The target is a DUF982 domain-containing protein from the Rhizobium/Agrobacterium group.

Target sequence: MERDNLHIFSPVIISLGDANPDRTISSVEEAAEELLTEWPIDDGDRYYEAVKACLDCITSNADPDFARTAFVQAAEEAGMSIKGDIFRHL

Starting nanobody, numbered sequentially along the chain: EVQLQASGGGLVQAGGSLRLSCAASGRTSSTKVMAWFRQAPGKEREFVTAITLAKGVTSYTDSVKGRFTISRDNAKNTVYLEMNSLKPEDTAVYYCATANSVLPLFIGEEDEFDYWGQGTQVTVSS

In silico complex, binder last:
């Protein structure tokens, strides 16, 4: 069985706010894993919107880019750095 | 190998309350989601509720929202189900289950869960 994630989006690189290596997130499933295990906050409006967006994509095949956008907004809400300059040139 | 022990079931009158417990033991370090399912006589086992252990994010089937509450105590590797305003249709064997990934929180299907307890009987009389 291939290990493809079915809900791929253009990668997002996030920093967890310390000396840890950056994290590259390239699917809705990976975004959900981040939000539901190691996320630094759990009470922000953008956080809840991102969890819901991931749920909608996984259960109803909503557009993965909608979940990506919500994930980026949740990351900004949590004070994470987004390394988007590389991806903005693409 | 995870072993699950569900307890707290019993007989209660409609409108009453019960609290179920599910204690996990064994190799629990990879457990990410714990859930309750139930099976009424002659029916298929159905999802009731789940919780993520790290963030405490919950999911509930519609028929129990507002009446049932799942909670966790990570120090004891235990989840609880507080059931209030019980109805005869809540009568079932309640099973707890665990998964090593977070996605079962969203999907709620029994084949997404890796380990299962033996169940505890809840009977609600009118």
């Amino acid at each position: 069985m291939e290990r493809d994630n079915l809900h791929i989006f253009s990668p997002v690189i996030i920093s967890l706010g310390d000396a840890n290596p950056d994290r590259t997130i390239s699917s809705v499933e990976e975004a959900a894993e981040e939000l539901l295990t190691e996320w630094p906050i759990d009470d922000g409006d953008r956080y809840y919107e991102a969890v819901k967006a991931c749920l909608d994509c996984i259960t109803s095949n909503a557009d993965p880019d909608f979940a990506r956008t919500a994930f980026v907004q949740a990351a900004e809400e949590a004070g994470m750095s987004i390394k988007g300059d590389i991806f903005r040139h693409l | 190998e995870v072993q699950l022990q569900a307890s707290g079931g019993g007989l209660v009158q409609a409108g009453g309350s019960l609290r179920l417990s599910c204690a996990a033991s064994g190799r629990t370090s990879s457990t990410k989601v714990m859930a309750w399912f139930r099976q009424a006589p002659g029916k298929e086992r159905e999802f009731v509720t789940a919780i993520t252990l790290a963030k405490g994010v919950t999911s509930y089937t519609d028929s129990v929202k507002g009446r049932f509450t799942i909670s966790r105590d990570n120090a004891k590797n235990t989840v609880y189900l507080e059931m209030n305003s019980l109805k005869p249709e809540d009568t079932a064997v309640y099973y707890c289950a665990t998964a090593n990934s977070v996605l079962p929180l969203f999907i709620g299907e029994e084949d997404e869960f890796d380990y299962w307890g033996q169940g505890t009987q809840v009977t609600v009389s009118s």

Every structure and outcome here is a computed prediction, and none comes from an experiment.

How does the starting nanobody respond to p.Ser30Asn in CDR1, p.Ala54Lys and p.Lys55Arg in CDR2, and p.Leu103Arg in CDR3?

Result: The step is predicted to be deleterious. In the parent, the best design so far, Ser30 has no steady partner, Ala54 touches target Thr37, and Leu103 touches target Glu29. Lys55 lies against the target's Leu36, Thr37 and Trp39 and hydrogen-bonds to the backbone of Trp39 and Ile41. The variant cannot be placed with confidence. Its long, charged side chains may fit poorly, but no single edit can be blamed.

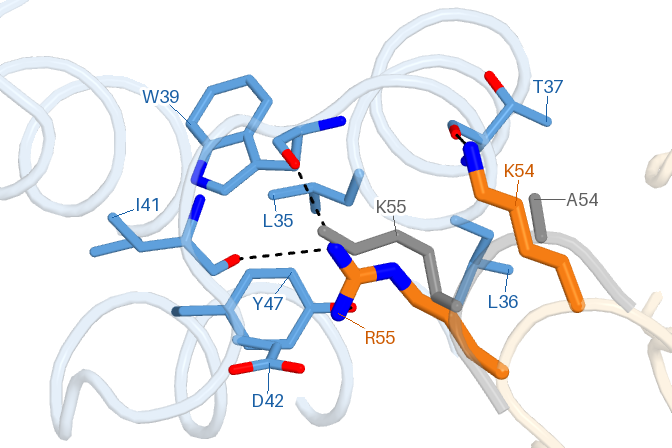
Binder edits p.Lys55Arg and p.Ala54Lys near target Leu36, Thr37, Trp39 and Ile41, with old side chains gray, new ones orange and target residues blue. Only one of the repeated predictions is pictured each time, with dashes for its possible hydrogen bonds; the description keeps to bonds found in a majority of the models.

What happens when two binder lysines change, through p.Lys32Gln and p.Lys55Phe?

Result: This pair is also predicted to be deleterious, and leaves no reliable pose. Glutamine lacks the charge for Lys32's salt bridge with target Glu33, while phenylalanine cannot donate Lys55's hydrogen bonds to the target loop. Either loss could matter.

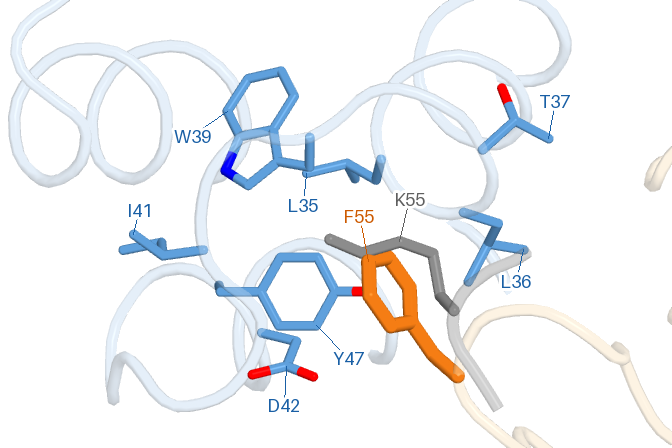
The p.Lys55Phe edit beside target Leu36, Thr37, Trp39 and Ile41.

What about p.Val57Phe in CDR2 with p.Ile107Lys in CDR3?

Result: The prediction is strongly beneficial, and this variant becomes the parent. Val57 reaches only target Leu36, whereas Phe57 also meets Tyr47, Tyr48 and Val51, a hydrophobic, partly aromatic patch that plausibly suits a ring. Lys107 rests against target Ile58, which Ile107 only grazes.

Elsewhere, binder Ser101 and the backbone of Val102 gain hydrogen bonds to target Glu33, while Leu105 loosens from target Leu36 and Phe106 leaves target Val51. The ring is an attractive explanation, though the two edits share the credit.

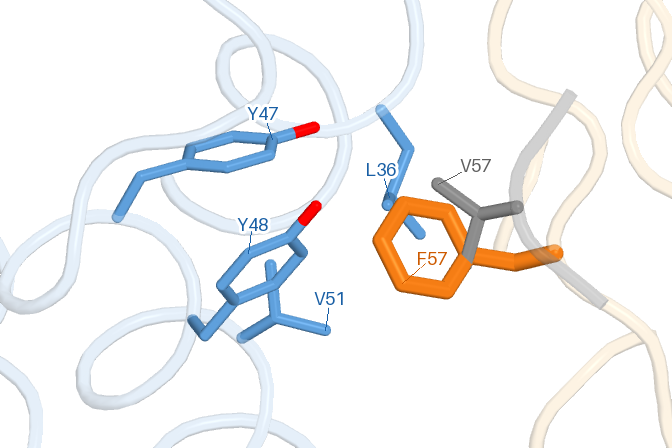
The p.Val57Phe edit with target Leu36, Tyr47, Tyr48 and Val51.

How does this parent fare with p.Phe57Ser and, in CDR3, p.Ser101Gly?

Result: A strongly deleterious effect is predicted, with no dependable placement on the target. Small, polar serine cannot cover the patch under Phe57, and glycine has no hydroxyl to continue Ser101's bond to target Glu33.

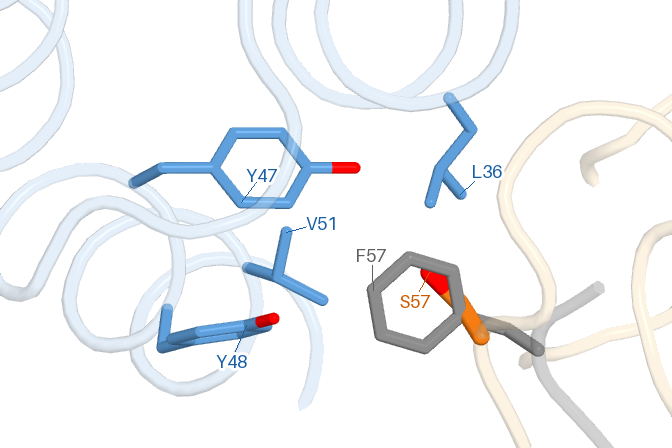
The p.Phe57Ser edit facing target Leu36, Tyr47, Tyr48 and Val51.

What follows from p.Lys55Thr together with p.Phe106Lys in CDR3?

Result: These edits are predicted to be strongly deleterious, and the pose becomes uncertain. In this parent, Lys55 touches target Leu36, Trp39 and Asp42 and keeps both hydrogen bonds to the loop backbone, which threonine is probably too short to reach. Phe106 covers the target's Ala32, Leu36, Leu55 and Ile58, a nonpolar surface likely to disfavor lysine's charge.

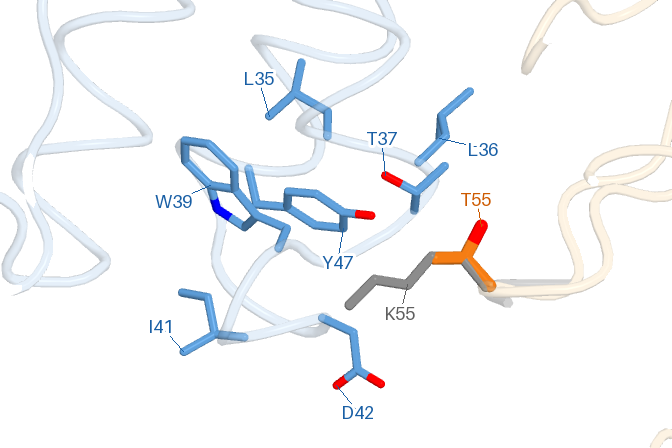
The p.Lys55Thr edit, overlaid on the parent's pose, near target Leu36, Trp39, Ile41 and Asp42.

Suppose p.Ser101Gly is paired with p.Leu103Ile: what is the effect?

Result: The combination is predicted to be deleterious. Gly101 only brushes target Glu33, where serine makes a hydrogen bond. Ile103 keeps leucine's contact with target Glu29 and adds Ile58. The missing bond, or glycine's extra flexibility, may outweigh that added packing.

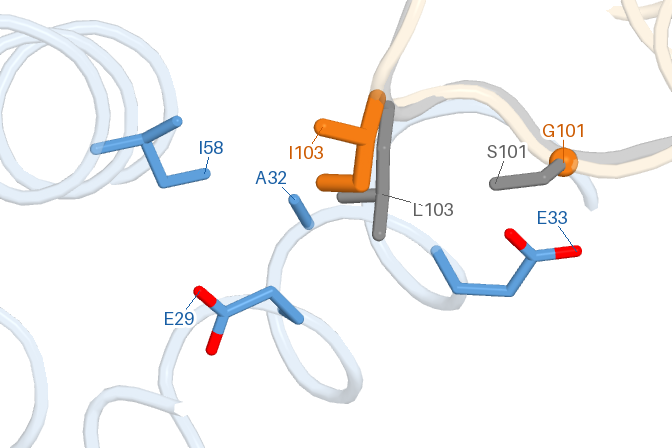
The p.Leu103Ile and p.Ser101Gly edits among target Glu29, Ala32, Glu33 and Ile58.

And if two binder phenylalanines become aliphatic, with p.Phe57Val and p.Phe106Leu?

Result: The outcome is predicted to be strongly deleterious, and no trustworthy pose emerges. Both replacements remain hydrophobic, but offer less surface than the rings that cover the target on either side of its Leu36. Hydrophobicity alone seems insufficient, so size and shape probably count too.

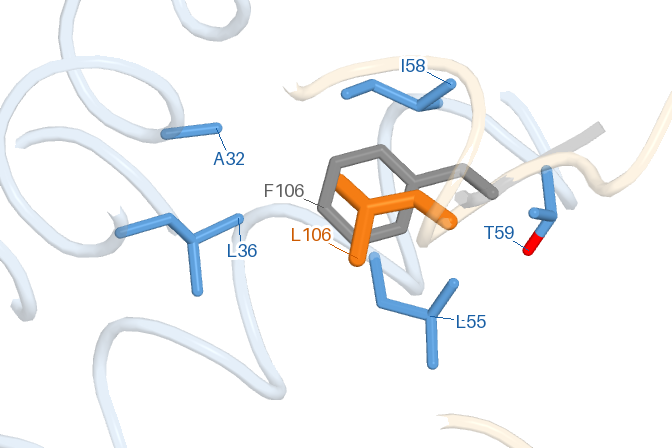
The p.Phe106Leu edit near target Ala32, Leu36, Leu55 and Ile58.

What comes of p.Phe57Tyr alongside the CDR3 edits p.Val102Glu, p.Leu105Val and p.Asp111Thr?

Result: Together they are predicted to be strongly deleterious, with the binder's position unresolved. Val102 lies against target Glu33 and Leu36, so glutamate there risks repelling Glu33. Thr111 cannot keep aspartate's salt bridge to target Arg3, and Val105 shortens a residue that scarcely reaches target Leu36. Tyr57 adds a hydroxyl to the ring, but among so many edits its own effect is unknown.

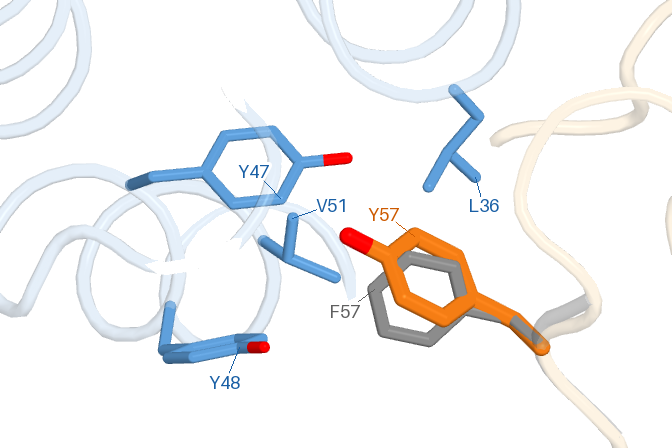
The p.Phe57Tyr edit, overlaid on the parent's pose, with target Leu36, Tyr47, Tyr48 and Val51.

How does p.Phe57Val behave in the company of p.Pro104Gly in CDR3?

Result: The step is predicted to be deleterious. Val57 holds target Leu36 but gives up Tyr47, Tyr48 and Val51, and binder residue 104 has no steady contact in either form. Binder Leu105 now meets target Leu36 and Phe106 meets target Cys54, while Ser101 and Val102 lose their hydrogen bonds to target Glu33. This largely undoes the shifts seen when Phe57 arrives, suggesting that the ring helps set how CDR3 sits.

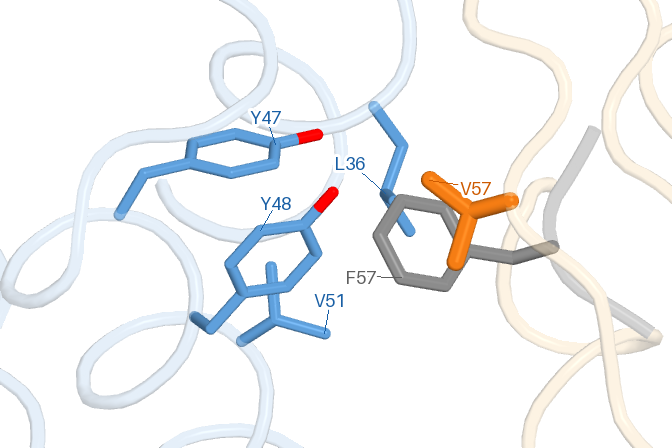
The p.Phe57Val edit beside target Leu36, Tyr47, Tyr48 and Val51.

What do p.Leu103Met and p.Asp111Leu do within CDR3?

Result: Their predicted effect is deleterious. Met103 adds target Ile58 to the existing Glu29 contact, but Leu111 loses the salt bridge to target Arg3 and finds no other partner. The bonds from binder Ser101 and Val102 to target Glu33 also disappear. The extra packing apparently does not make up for these changes.

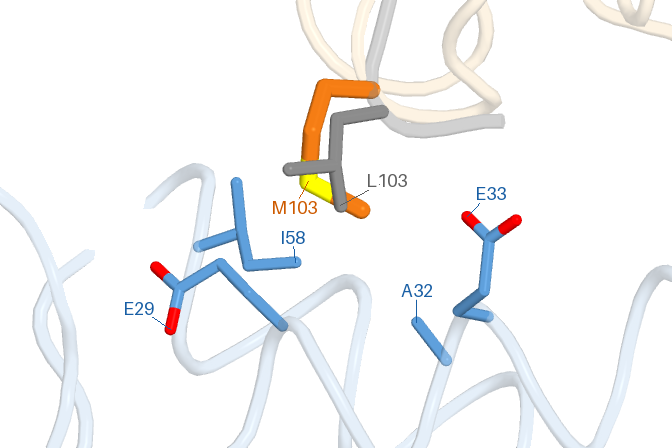
The p.Leu103Met edit among target Glu29, Ala32, Glu33 and Ile58.

Where do p.Ser101Ala and p.Leu105Phe leave the design?

Result: They are predicted to be deleterious. Without a hydroxyl, Ala101 merely skims target Glu33, and Phe105 makes as little contact with target Leu36 as leucine does. Binder Leu103 moves from target Glu29 to Ile58. A hydrogen bond is thus given up with little evident return from the larger ring.

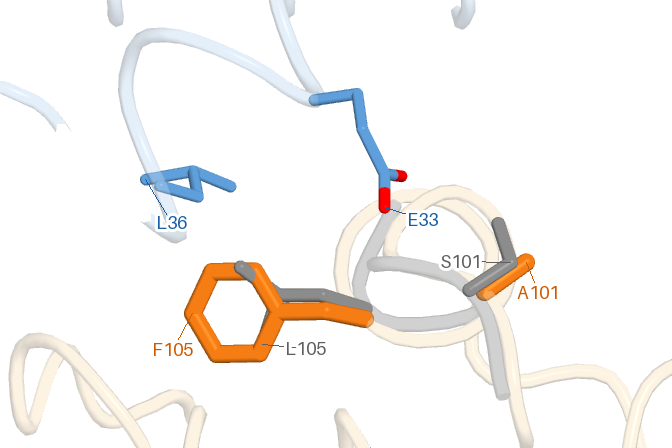
The p.Ser101Ala and p.Leu105Phe edits near target Glu33 and Leu36.

What is the effect of p.Lys32Arg combined with p.Leu103Tyr?

Result: This step is predicted to be strongly deleterious. Arg32 preserves lysine's salt bridge to target Glu33 and its contact with Thr37. Tyr103 touches target Ile58 as well as Glu29, while binder Ser101 loses its bond to Glu33. The bulky ring may strain the loop, but the contacts do not explain so large a decline.

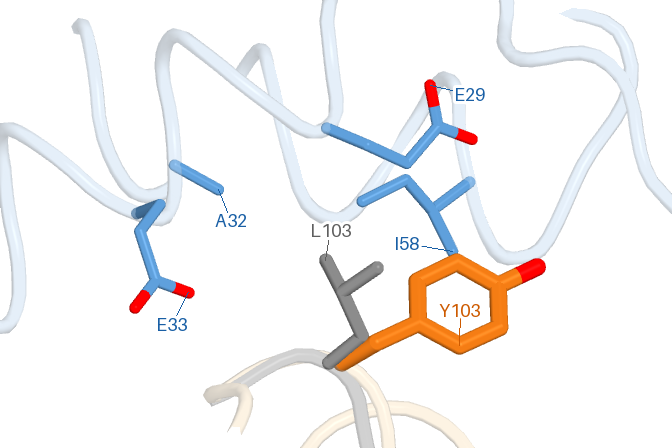
The p.Leu103Tyr edit with target Glu29, Ala32, Glu33 and Ile58.

What if two acidic CDR3 residues are replaced, through p.Asp111Gln and p.Glu112Tyr?

Result: The prediction is deleterious. Gln111 drops the salt bridge to target Arg3, and neither Glu112 nor Tyr112 engages the target steadily. Binder Ser101 again loses its hydrogen bond to target Glu33, hinting that these positions influence the loop from a distance.

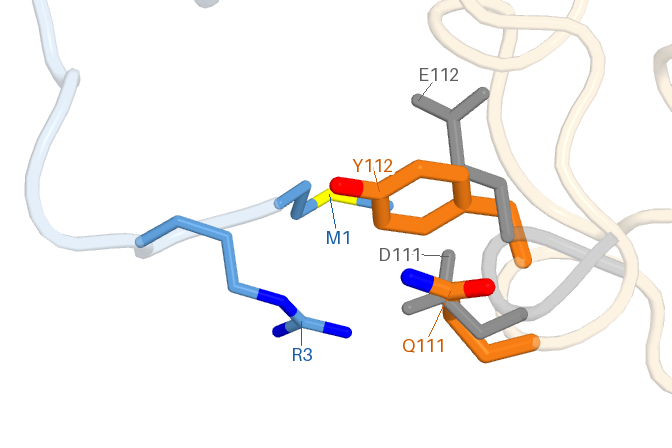
The p.Asp111Gln and p.Glu112Tyr edits near target Met1 and Arg3.

How do tyrosines fare when introduced by p.Lys32Tyr and p.Lys55Tyr?

Result: The pair is predicted to be strongly deleterious, and no convincing pose remains. Tyr32 has no positive charge for target Glu33. At binder position 55, a rigid ring probably cannot imitate lysine's flexible reach to the backbone of target Trp39 and Ile41.

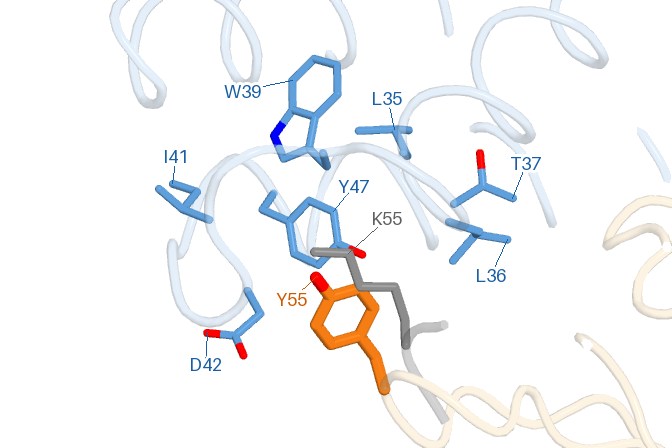
The p.Lys55Tyr edit beside target Leu36, Trp39, Ile41 and Asp42.

What happens when p.Lys32Arg is accompanied by p.Asp111Asn?

Result: The step is predicted to be beneficial, and both edits pass into the new parent. In this model Arg32 only grazes target Thr37, without lysine's salt bridge to Glu33, and Asn111 loses the bridge to target Arg3. The contacts do not account for the gain. They do suggest that the Arg3 bridge is dispensable, so its loss need not explain the earlier outcomes at binder position 111.

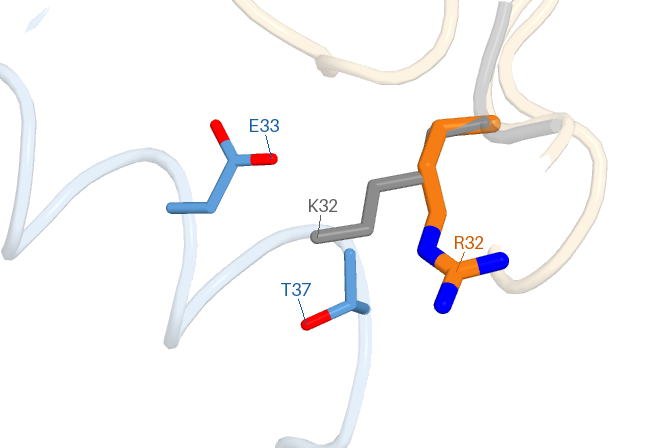
The p.Lys32Arg edit next to target Glu33 and Thr37.

What results from rewriting a stretch of CDR3 with p.Leu103Ile, p.Pro104Ala, p.Leu105Phe and p.Phe106Pro?

Result: A beneficial effect is predicted, and all four edits are carried forward. Ile103 adds target Ile58 to Glu29, while Ala104, like the proline it replaces, has no steady partner. Phe105 settles on target Leu55, whereas leucine only brushes Leu36. Pro106 keeps target Leu55 and Ile58, gives up Ala32 and Leu36, and gains Thr59.

Binder Val102 picks up target Ala32. Meanwhile, Lys55 loses its bond to target Ile41 and its contact with Asp42, and Ser101 loses its bond to target Glu33. Moving the proline may reshape the loop to spread nonpolar contact along the target helix. Ile103 and Phe105 each appear in earlier deleterious steps, so their value may depend on this setting.

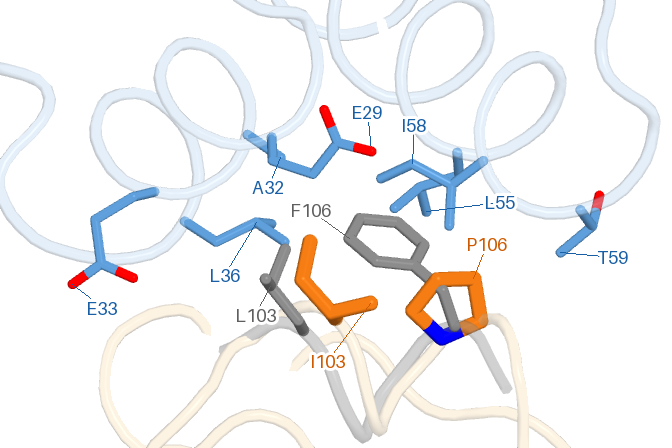
The p.Phe106Pro and p.Leu103Ile edits with target Glu29, Leu55, Ile58 and Thr59.

How does this parent respond to p.Phe57Val with p.Glu112Leu?

Result: The edits are predicted to be strongly deleterious. Val57 again retains only target Leu36, leaving Tyr47, Tyr48 and Val51, while binder residue 112 stays without a steady contact. Binder Lys55 regains target Asp42, but Arg32 slips from target Thr37 and Ile103 from target Ile58. Losing the ring is the likeliest cause.

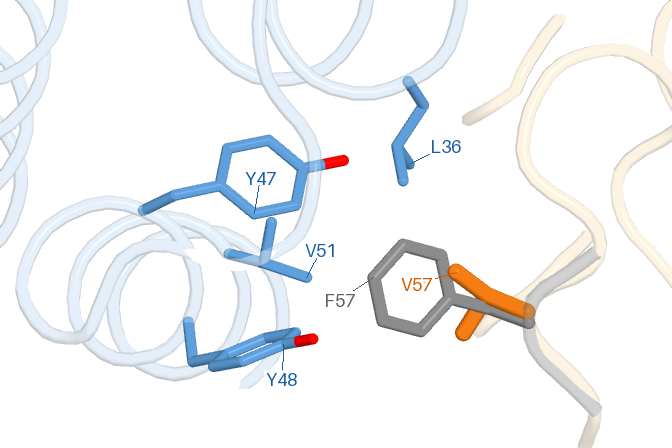
The p.Phe57Val edit facing target Leu36, Tyr47, Tyr48 and Val51.

The best design overall is therefore the parent with the rewritten CDR3. It carries p.Lys32Arg, p.Val57Phe, p.Leu103Ile, p.Pro104Ala, p.Leu105Phe, p.Phe106Pro, p.Ile107Lys and p.Asp111Asn. Its edits together are predicted to be strongly beneficial relative to the start, and its interface is modelled with confidence.

Final sequence: EVQLQASGGGLVQAGGSLRLSCAASGRTSSTRVMAWFRQAPGKEREFVTAITLAKGFTSYTDSVKGRFTISRDNAKNTVYLEMNSLKPEDTAVYYCATANSVIAFPKGEENEFDYWGQGTQVTVSS

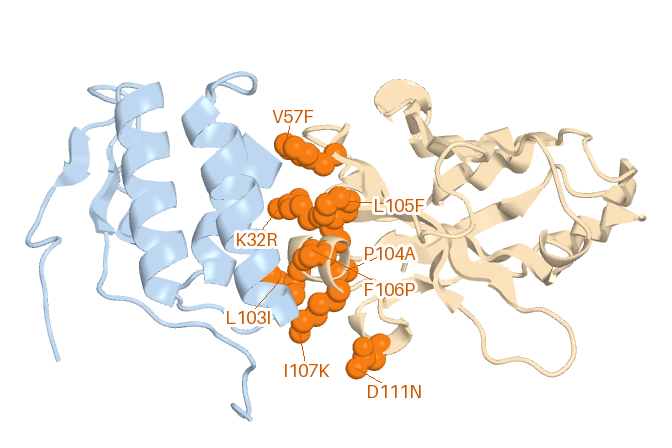
The whole final complex, with the target pale blue, the binder pale orange and side chains that differ from the start as orange spheres.

What, then, does this target want from a binder? The predictions favor phenylalanine at binder position 57, against the target's Leu36, Tyr47, Tyr48 and Val51. They favor lysine at 55, reaching the backbone of target Trp39, with Ala54 beside target Thr37. Every step replacing Phe57 or Lys55 is predicted to be deleterious, although neither is ever changed alone. Position 32 appears to need a positive side chain, and in the final model Arg32 does form the salt bridge to target Glu33 and touch Thr37.

In CDR3, the predictions favor a mostly nonpolar face: Val102 on target Ala32, Glu33 and Leu36, with Ile103, Phe105, Pro106 and Lys107 sharing the surface around target Leu55, Ile58 and Thr59. They also lean toward keeping Ser101, even though its hydrogen bond does not persist. With the caution that edits always come in groups, they disfavor small residues at 57, rings at 32 or 55, tyrosine at 103, and new charges at 102 or 106.